Interviewer: The target is a radical SAM core domain-containing protein.

Target sequence: MKLGGIIDISTKDLPNKASMVLLTVGCNFNCAFCHNKYLLQENVGREYSIQELVDKIKSNLLVSGVSIIGGEPTLQEDLHEFCKEVKKTGKYLSIDTNGSNPEMIKLIAPYINRVALDLKGPLKLDILKKITGVNVDLGKIFETIEFVNSYKAIDFEIRTTYVENLLSSENIEEIVKYLTSLSFKGNFVLQQYQFREGVGEKFKDIFSKPEHEILLNLLNPYKNSELPFKIFLRDEVVGYCSIDNL

Starting minibinder: MRLLFRQPRLRLEQDDDGDAYLTISDGDKDYSFRARADVYDDYYEFTVRFRFRGRDYNAIIPVPRER

Structure prediction before any mutation:
Amino acid sequence: MKLGGIIDISTKDLPNKASMVLLTVGCNFNCAFCHNKYLLQENVGREYSIQELVDKIKSNLLVSGVSIIGGEPTLQEDLHEFCKEVKKTGKYLSIDTNGSNPEMIKLIAPYINRVALDLKGPLKLDILKKITGVNVDLGKIFETIEFVNSYKAIDFEIRTTYVENLLSSENIEEIVKYLTSLSFKGNFVLQQYQFREGVGEKFKDIFSKPEHEILLNLLNPYKNSELPFKIFLRDEVVGYCSIDNL
Amino acid sequence: MRLLFRQPRLRLEQDDDGDAYLTISDGDKDYSFRARADVYDDYYEFTVRFRFRGRDYNAIIPVPRER
Repeated sequence: MKLGGIIDISTKDLPNKASMVLLTVGCNFNCAFCHNKYLLQENVGREYSIQELVDKIKSNLLVSGVSIIGGEPTLQEDLHEFCKEVKKTGKYLSIDTNGSNPEMIKLIAPYINRVALDLKGPLKLDILKKITGVNVDLGKIFETIEFVNSYKAIDFEIRTTYVENLLSSENIEEIVKYLTSLSFKGNFVLQQYQFREGVGEKFKDIFSKPEHEILLNLLNPYKNSELPFKIFLRDEVVGYCSIDNL
Repeated sequence: MRLLFRQPRLRLEQDDDGDAYLTISDGDKDYSFRARADVYDDYYEFTVRFRFRGRDYNAIIPVPRER
């Protein structure tokens, strides 16, 4: 696997669990607000053997979780073999994905504990092209969501980063309606866009960070609702919190 | 000391001077390492680099702050 970094202890990647984080190089999207945009550059990162990574994971006695993030982990050709070996360690394995590769997700599903799917916006080509910079294959994303939602052994999180001036309250409503129509049984997370590590300085002035109160107002219609899934806010004020506790 | 974060073998605490420490518990002893804090409007980001039992670690722990 080609990695641009390894974080031995992180508390920002898994809910309520410290994890080791593997940052994969390369992505098939080119999102304007990608937090890890440096991972898309040529000559970034280094190739690790599966044995090297497994040894690093086993030697880390301070965490019980492993999170594979970065660019798009499903582009790594040896991801399947990696997941098989990590399962043998007994550690909790989480994968972040944009959902564009249902075939790899199906292949690794028996060996992973969690999928965190970045749903960039409502499943509309115009909006997704603006956000991702590419022509997204909606059918592949639908297939990934439906598969993982039906796979009972996986903790399923779907998250949308709210960027003021790119998404609207109507777009959030469209996402919630879509997830309701699927009987989605996981967690939906609205994430605050933050200009932080891995984001280029030139994007500071293009996209505005939504304030906590704006995010509360967006989510207020869904508090204490009878939806088949739970809704969380992830922002700088609350960290990670169910909207029913806000 | 104020508790900022806890897992079974890890805790992050902040003293009255605002300095933060990551403590590792091995069941018999505690080992503490001073964290670097980056301060933002609504949260801290604590980073710690340390060596423990012959392994190097880098840790990143964001903590919301109350206003």

Designer: Every structure and outcome here is computed, not measured.

Interviewer: Do F52N and Y57F leave binding intact?

Designer: No, they are predicted to impair it. Binder F52 rests against target L62, and the small, polar asparagine loses that contact. F57 keeps the tyrosine's contacts with target D8, I9, N60 and L62, so position 52 is the likelier cause.

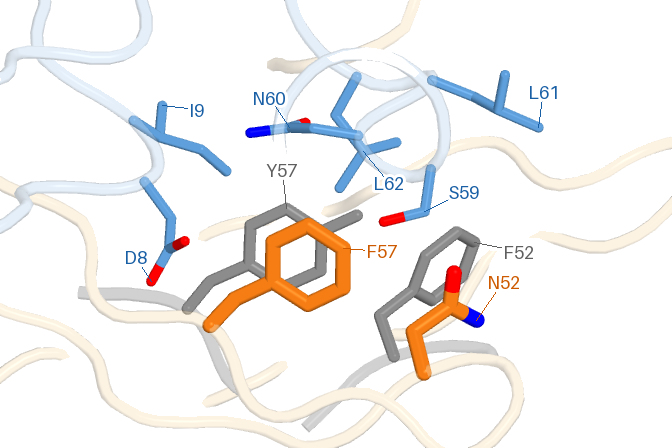
Y57F and F52N near target I9 and L62, with old side chains gray, new ones orange and target residues blue. Each close-up shows one of several predicted models, with close polar atoms joined by dashes; the text goes by what most predictions agree on, which may be fewer bonds.

Interviewer: What's the verdict on F5Y, I24L and F50N?

Designer: Very unfavourable, with far weaker predicted binding and no reliable placement on the target. In the incumbent, still the starting design, F5 touches target T11, I24 touches L62, and F50 covers I9 and L62. Asparagine probably suits that greasy patch poorly.

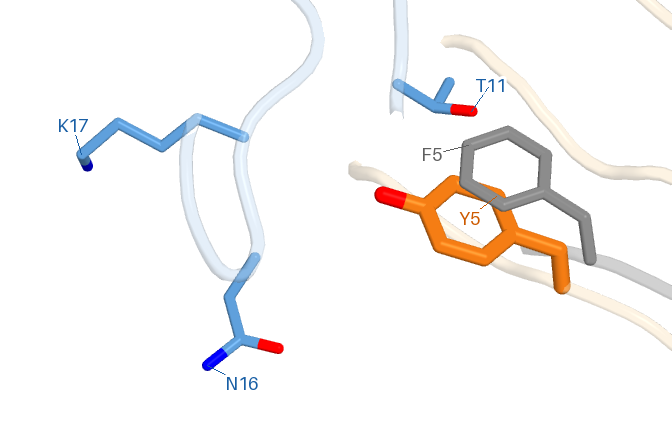
F5Y near target T11, N16 and K17.

Interviewer: True or false: the Y43K, R55N variant binds less tightly than the incumbent.

Designer: True, far less in the prediction, and its position is uncertain. Binder Y43 hydrogen-bonds to target R196. Binder R55 forms a salt bridge with target D8 and hydrogen-bonds to S59 and the K56 backbone. Asparagine lacks arginine's reach and charge, though either change could be responsible.

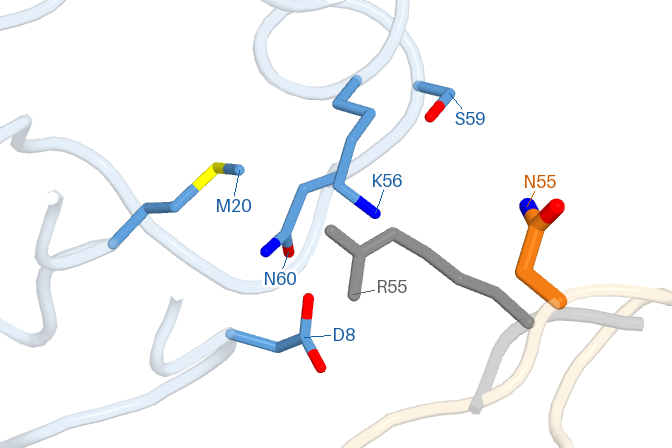
R55N near target D8, K56 and S59.

Interviewer: What would you expect Y43V and P62T to do?

Designer: Probably strengthen binding, so this becomes the incumbent. Valine gives up the tyrosine's contacts with target R196 and E236. Threonine still touches target K12 and, unlike proline, has a backbone NH to donate, which may explain its new backbone hydrogen bond to target T11. Binder Y57 also gains a bond to the target's L61 backbone.

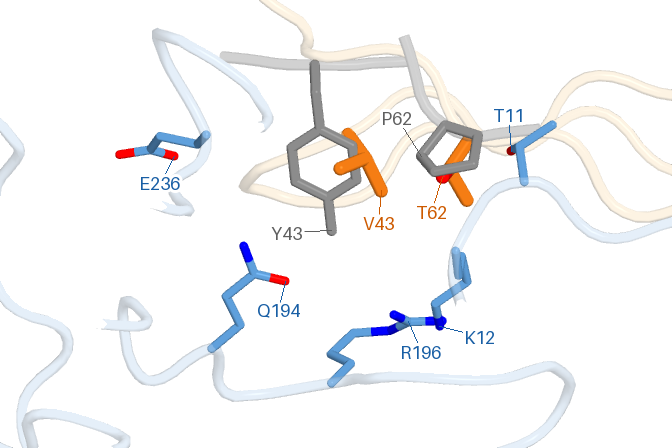
P62T and Y43V near target T11, K12 and R196.

Interviewer: What if T47H and A59L are applied?

Designer: Expect much weaker binding, with no dependable bound structure. Binder T47 has no lasting target contact, while A59 sits against target I9. Leucine may be too bulky there.

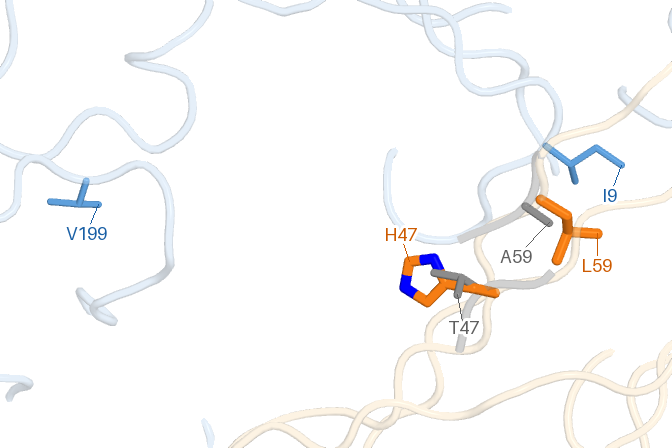
A59L and T47H with target I9 and V199.

Interviewer: Do R9N, N58D and P64R make the association less stable?

Designer: Yes, much less, by prediction. Binder D58 keeps its backbone pairing with target D8 and I9, but loses the asparagine's hydrogen bonds to the I6 and D8 backbone and puts negative charge beside D8. That plausibly dominates. Binder N9 also loses the bond to target L61, while R64 trades contact with target G239 for a bond to the E236 backbone.

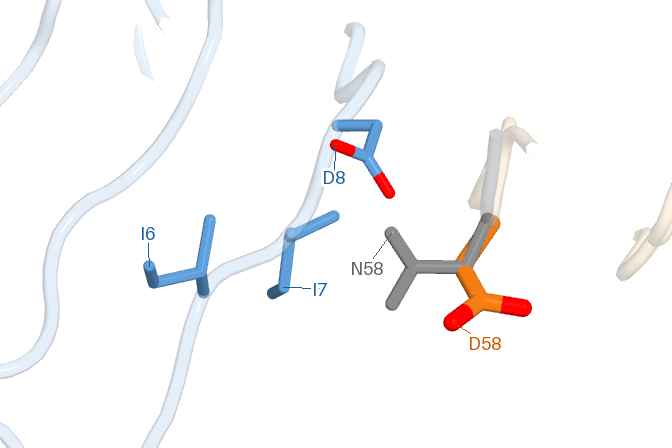
N58D near target I6, I7 and D8.

Interviewer: Does binding survive D56K, Y57I and P64I?

Designer: It is predicted to suffer badly, and the binder's placement becomes unclear. Binder D56 only grazes target D8, and P64 touches G239. Y57 spreads across target D8, I9, N60 and L62, a surface isoleucine probably cannot cover.

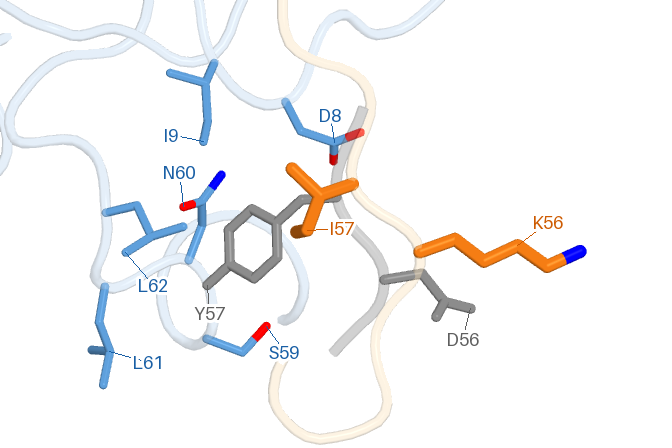
Y57I and D56K near target D8, I9 and L62.

Interviewer: Your verdict on F5W, Q7S and I24V?

Designer: Favourable: predicted binding improves, and all three carry forward in the new incumbent. The larger ring of binder W5 reaches target A18 as well as T11. Serine drops the glutamine's contacts with target N16, K17 and A18, and valine still touches L62. The added ring contact may help, but no variant isolates it.

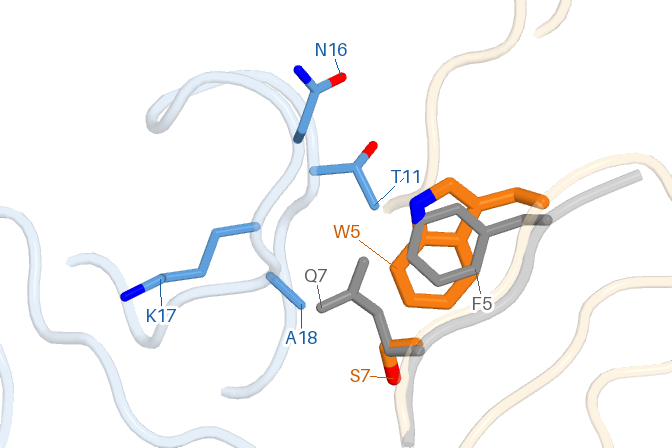
F5W and Q7S near target T11, N16, K17 and A18.

Interviewer: True or false: R55A with A59G loosens binding.

Designer: True, it is modelled as far looser. Alanine abandons the arginine's whole network around target D8, K56, S59 and N60, and glycine hardly reaches target I9. Glycine may also make the binder's strand floppier.

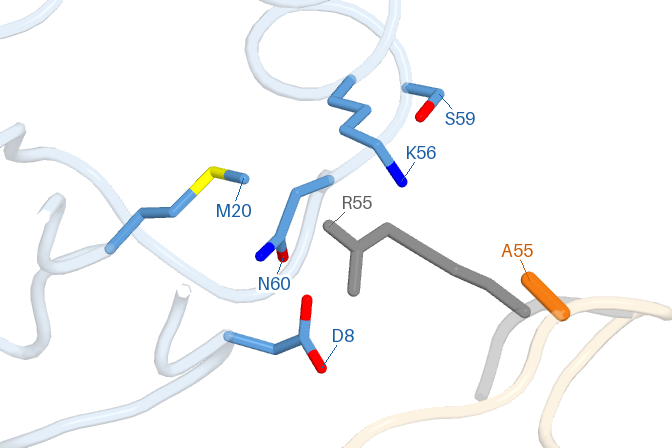
R55A near target D8, K56 and S59.

Interviewer: What should V43S and V63I do, if anything?

Designer: Probably weaken binding. Binder S43 gains a hydrogen bond to target R196, and D42 gains a salt bridge to it, while position 63 stays clear of the target. Binder R9 loses its bond to target L61, but the contacts don't clearly explain the decline.

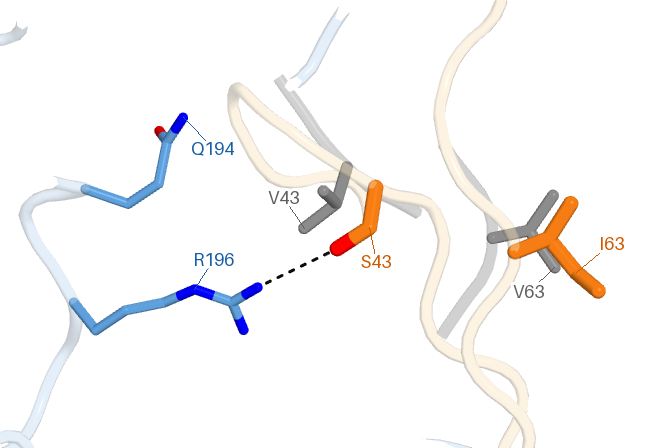
V43S and V63I with target Q194 and R196.

Interviewer: And if V43A, F52A and I61A are applied?

Designer: Expect far weaker binding. Binder A52 no longer reaches target L62, echoing F52N. A61 still touches target T11, and position 43 loses only glancing contacts. Removing this much hydrophobic bulk may also loosen the binder's fold.

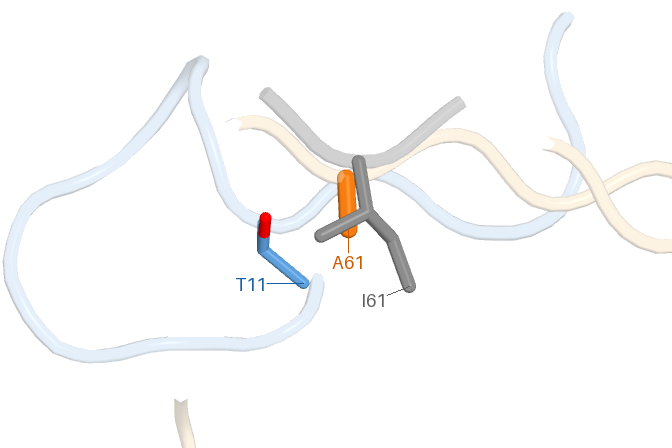
I61A beside target T11.

Interviewer: Do L12N and D41G destabilise the association?

Designer: Yes, it is computed to be less stable. Neither original residue holds the target, and G41 merely brushes target E236. Yet the binder shifts: L10 leaves target I9 and V24 leaves L62, while L3 and W5 move onto that patch. Binder L12 may support the fold.

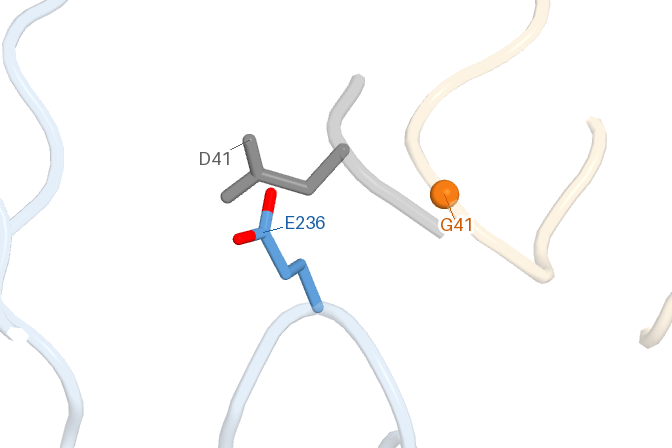
D41G near target E236, with the old binder laid onto the new pose.

Interviewer: Do R9L and R49T leave binding intact?

Designer: Yes, essentially untouched in the prediction, so the incumbent stays. Binder L9 keeps the arginine's contact with target L62 but loses its hydrogen bond to the L61 backbone, which therefore seems dispensable. Position 49 stays off the target.

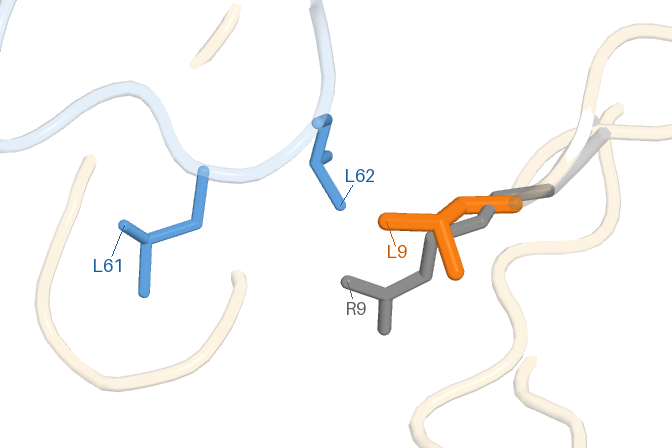
R9L near target L61 and L62.

Interviewer: What's the verdict on R36E, D38E and E66Q?

Designer: Neutral: predicted binding is about the same, and the incumbent stands. Binder positions 36 and 38 make no steady contact before or after, and Q66 just skims target V237.

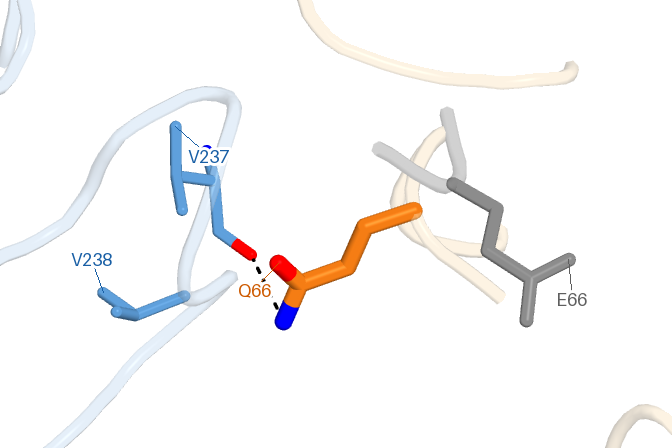
E66Q near target V237 and V238.

Interviewer: True or false: the R55F, N58P variant binds less tightly.

Designer: True, far less as modelled, with no trustworthy arrangement of the pair. Phenylalanine cannot form the salt bridge to target D8. Proline lacks both the backbone NH and the side-chain amide with which binder N58 can grip the target's I6 to I9 stretch.

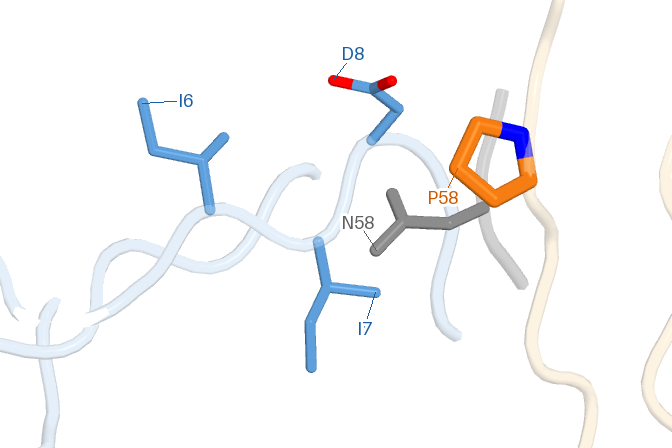
N58P near target I6, I7 and D8.

Interviewer: What would you expect from F50H and I60Y?

Designer: Probably much weaker binding. Binder H50 scarcely touches target I9 and L62, which phenylalanine covers. Y60 keeps the contact with target I7 and the backbone pairing with I9 and T11. As with F50N, polarity at 50 is suspect, though tyrosine's bulk could contribute.

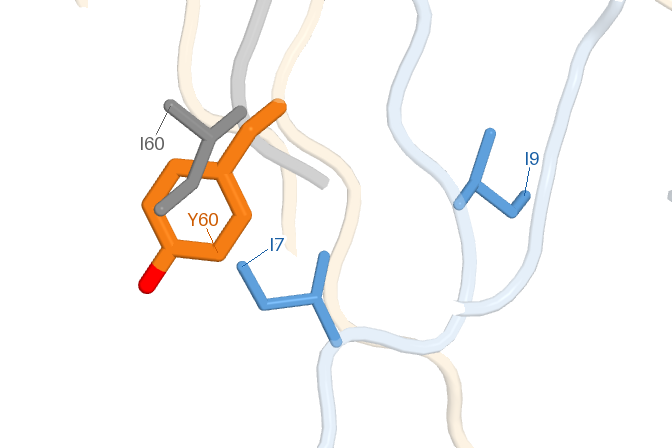
I60Y near target I7 and I9.

Interviewer: What happens with I60V, I61T and T62E?

Designer: Expect weaker binding, despite new contacts. Binder V60 keeps its backbone pairing, T61 hydrogen-bonds to target T11, and E62 forms a salt bridge with target R234. Position 62 loses its backbone bond to T11, however, and the new polar contacts may not repay that and the lost hydrophobic bulk.

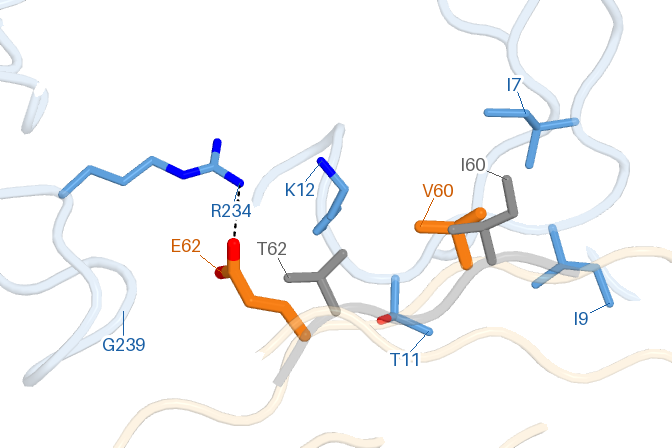
I60V and T62E near target I7, T11, K12 and R234.

Interviewer: Do D41G, F46Y and E66Q make the association less stable?

Designer: No, predicted stability is about the same, and the incumbent remains. Binder positions 41 and 46 stay off the target, and Q66 again skims target V237. With D41G tolerated here, L12N looks responsible for the earlier decline.

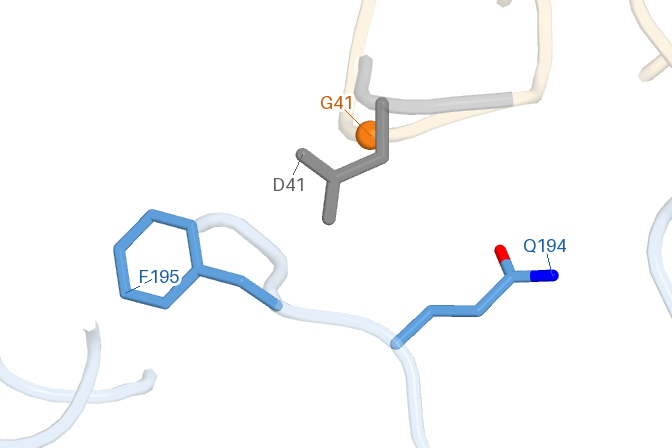
D41G near target Q194 and F195.

Interviewer: Which design is best overall?

Designer: The one carrying F5W, Q7S, I24V, Y43V and P62T. It is predicted to bind far better than the start, with a confidently modelled interface.

Final sequence: MRLLWRSPRLRLEQDDDGDAYLTVSDGDKDYSFRARADVYDDVYEFTVRFRFRGRDYNAIITVPRER

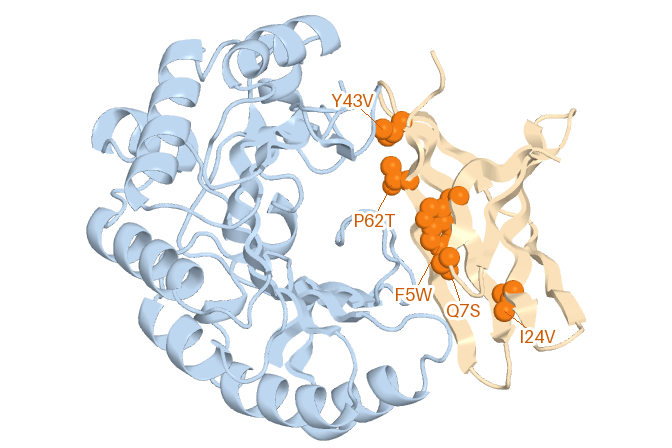
The final complex, target pale blue and binder pale orange, with side chains that differ from the start as orange spheres.

Interviewer: What does this target want from a binder?

Designer: The predictions favour a strand running along target I6 to T11, anchored by backbone hydrogen bonds from binder 58, 60 and 62. They favour asparagine at 58, a small side chain at 59, isoleucines at 60 and 61, and threonine at 62. Around target I9 and L62 they favour aromatic rings at binder 50, 52 and 57. Binder R55 supplies a long, positive partner for target D8, and W5 covers target T11 and A18.

Variants fare worse when they shrink those rings or put polar residues at 50 or 52, replace R55, place negative charge beside target D8, or disturb binder L12. Extra polar contacts with target R196 or R234 bring no evident benefit, while binder 9, 36, 38, 49 and 66 look tolerant. Because the changes come in groups, each single-position preference remains an inference.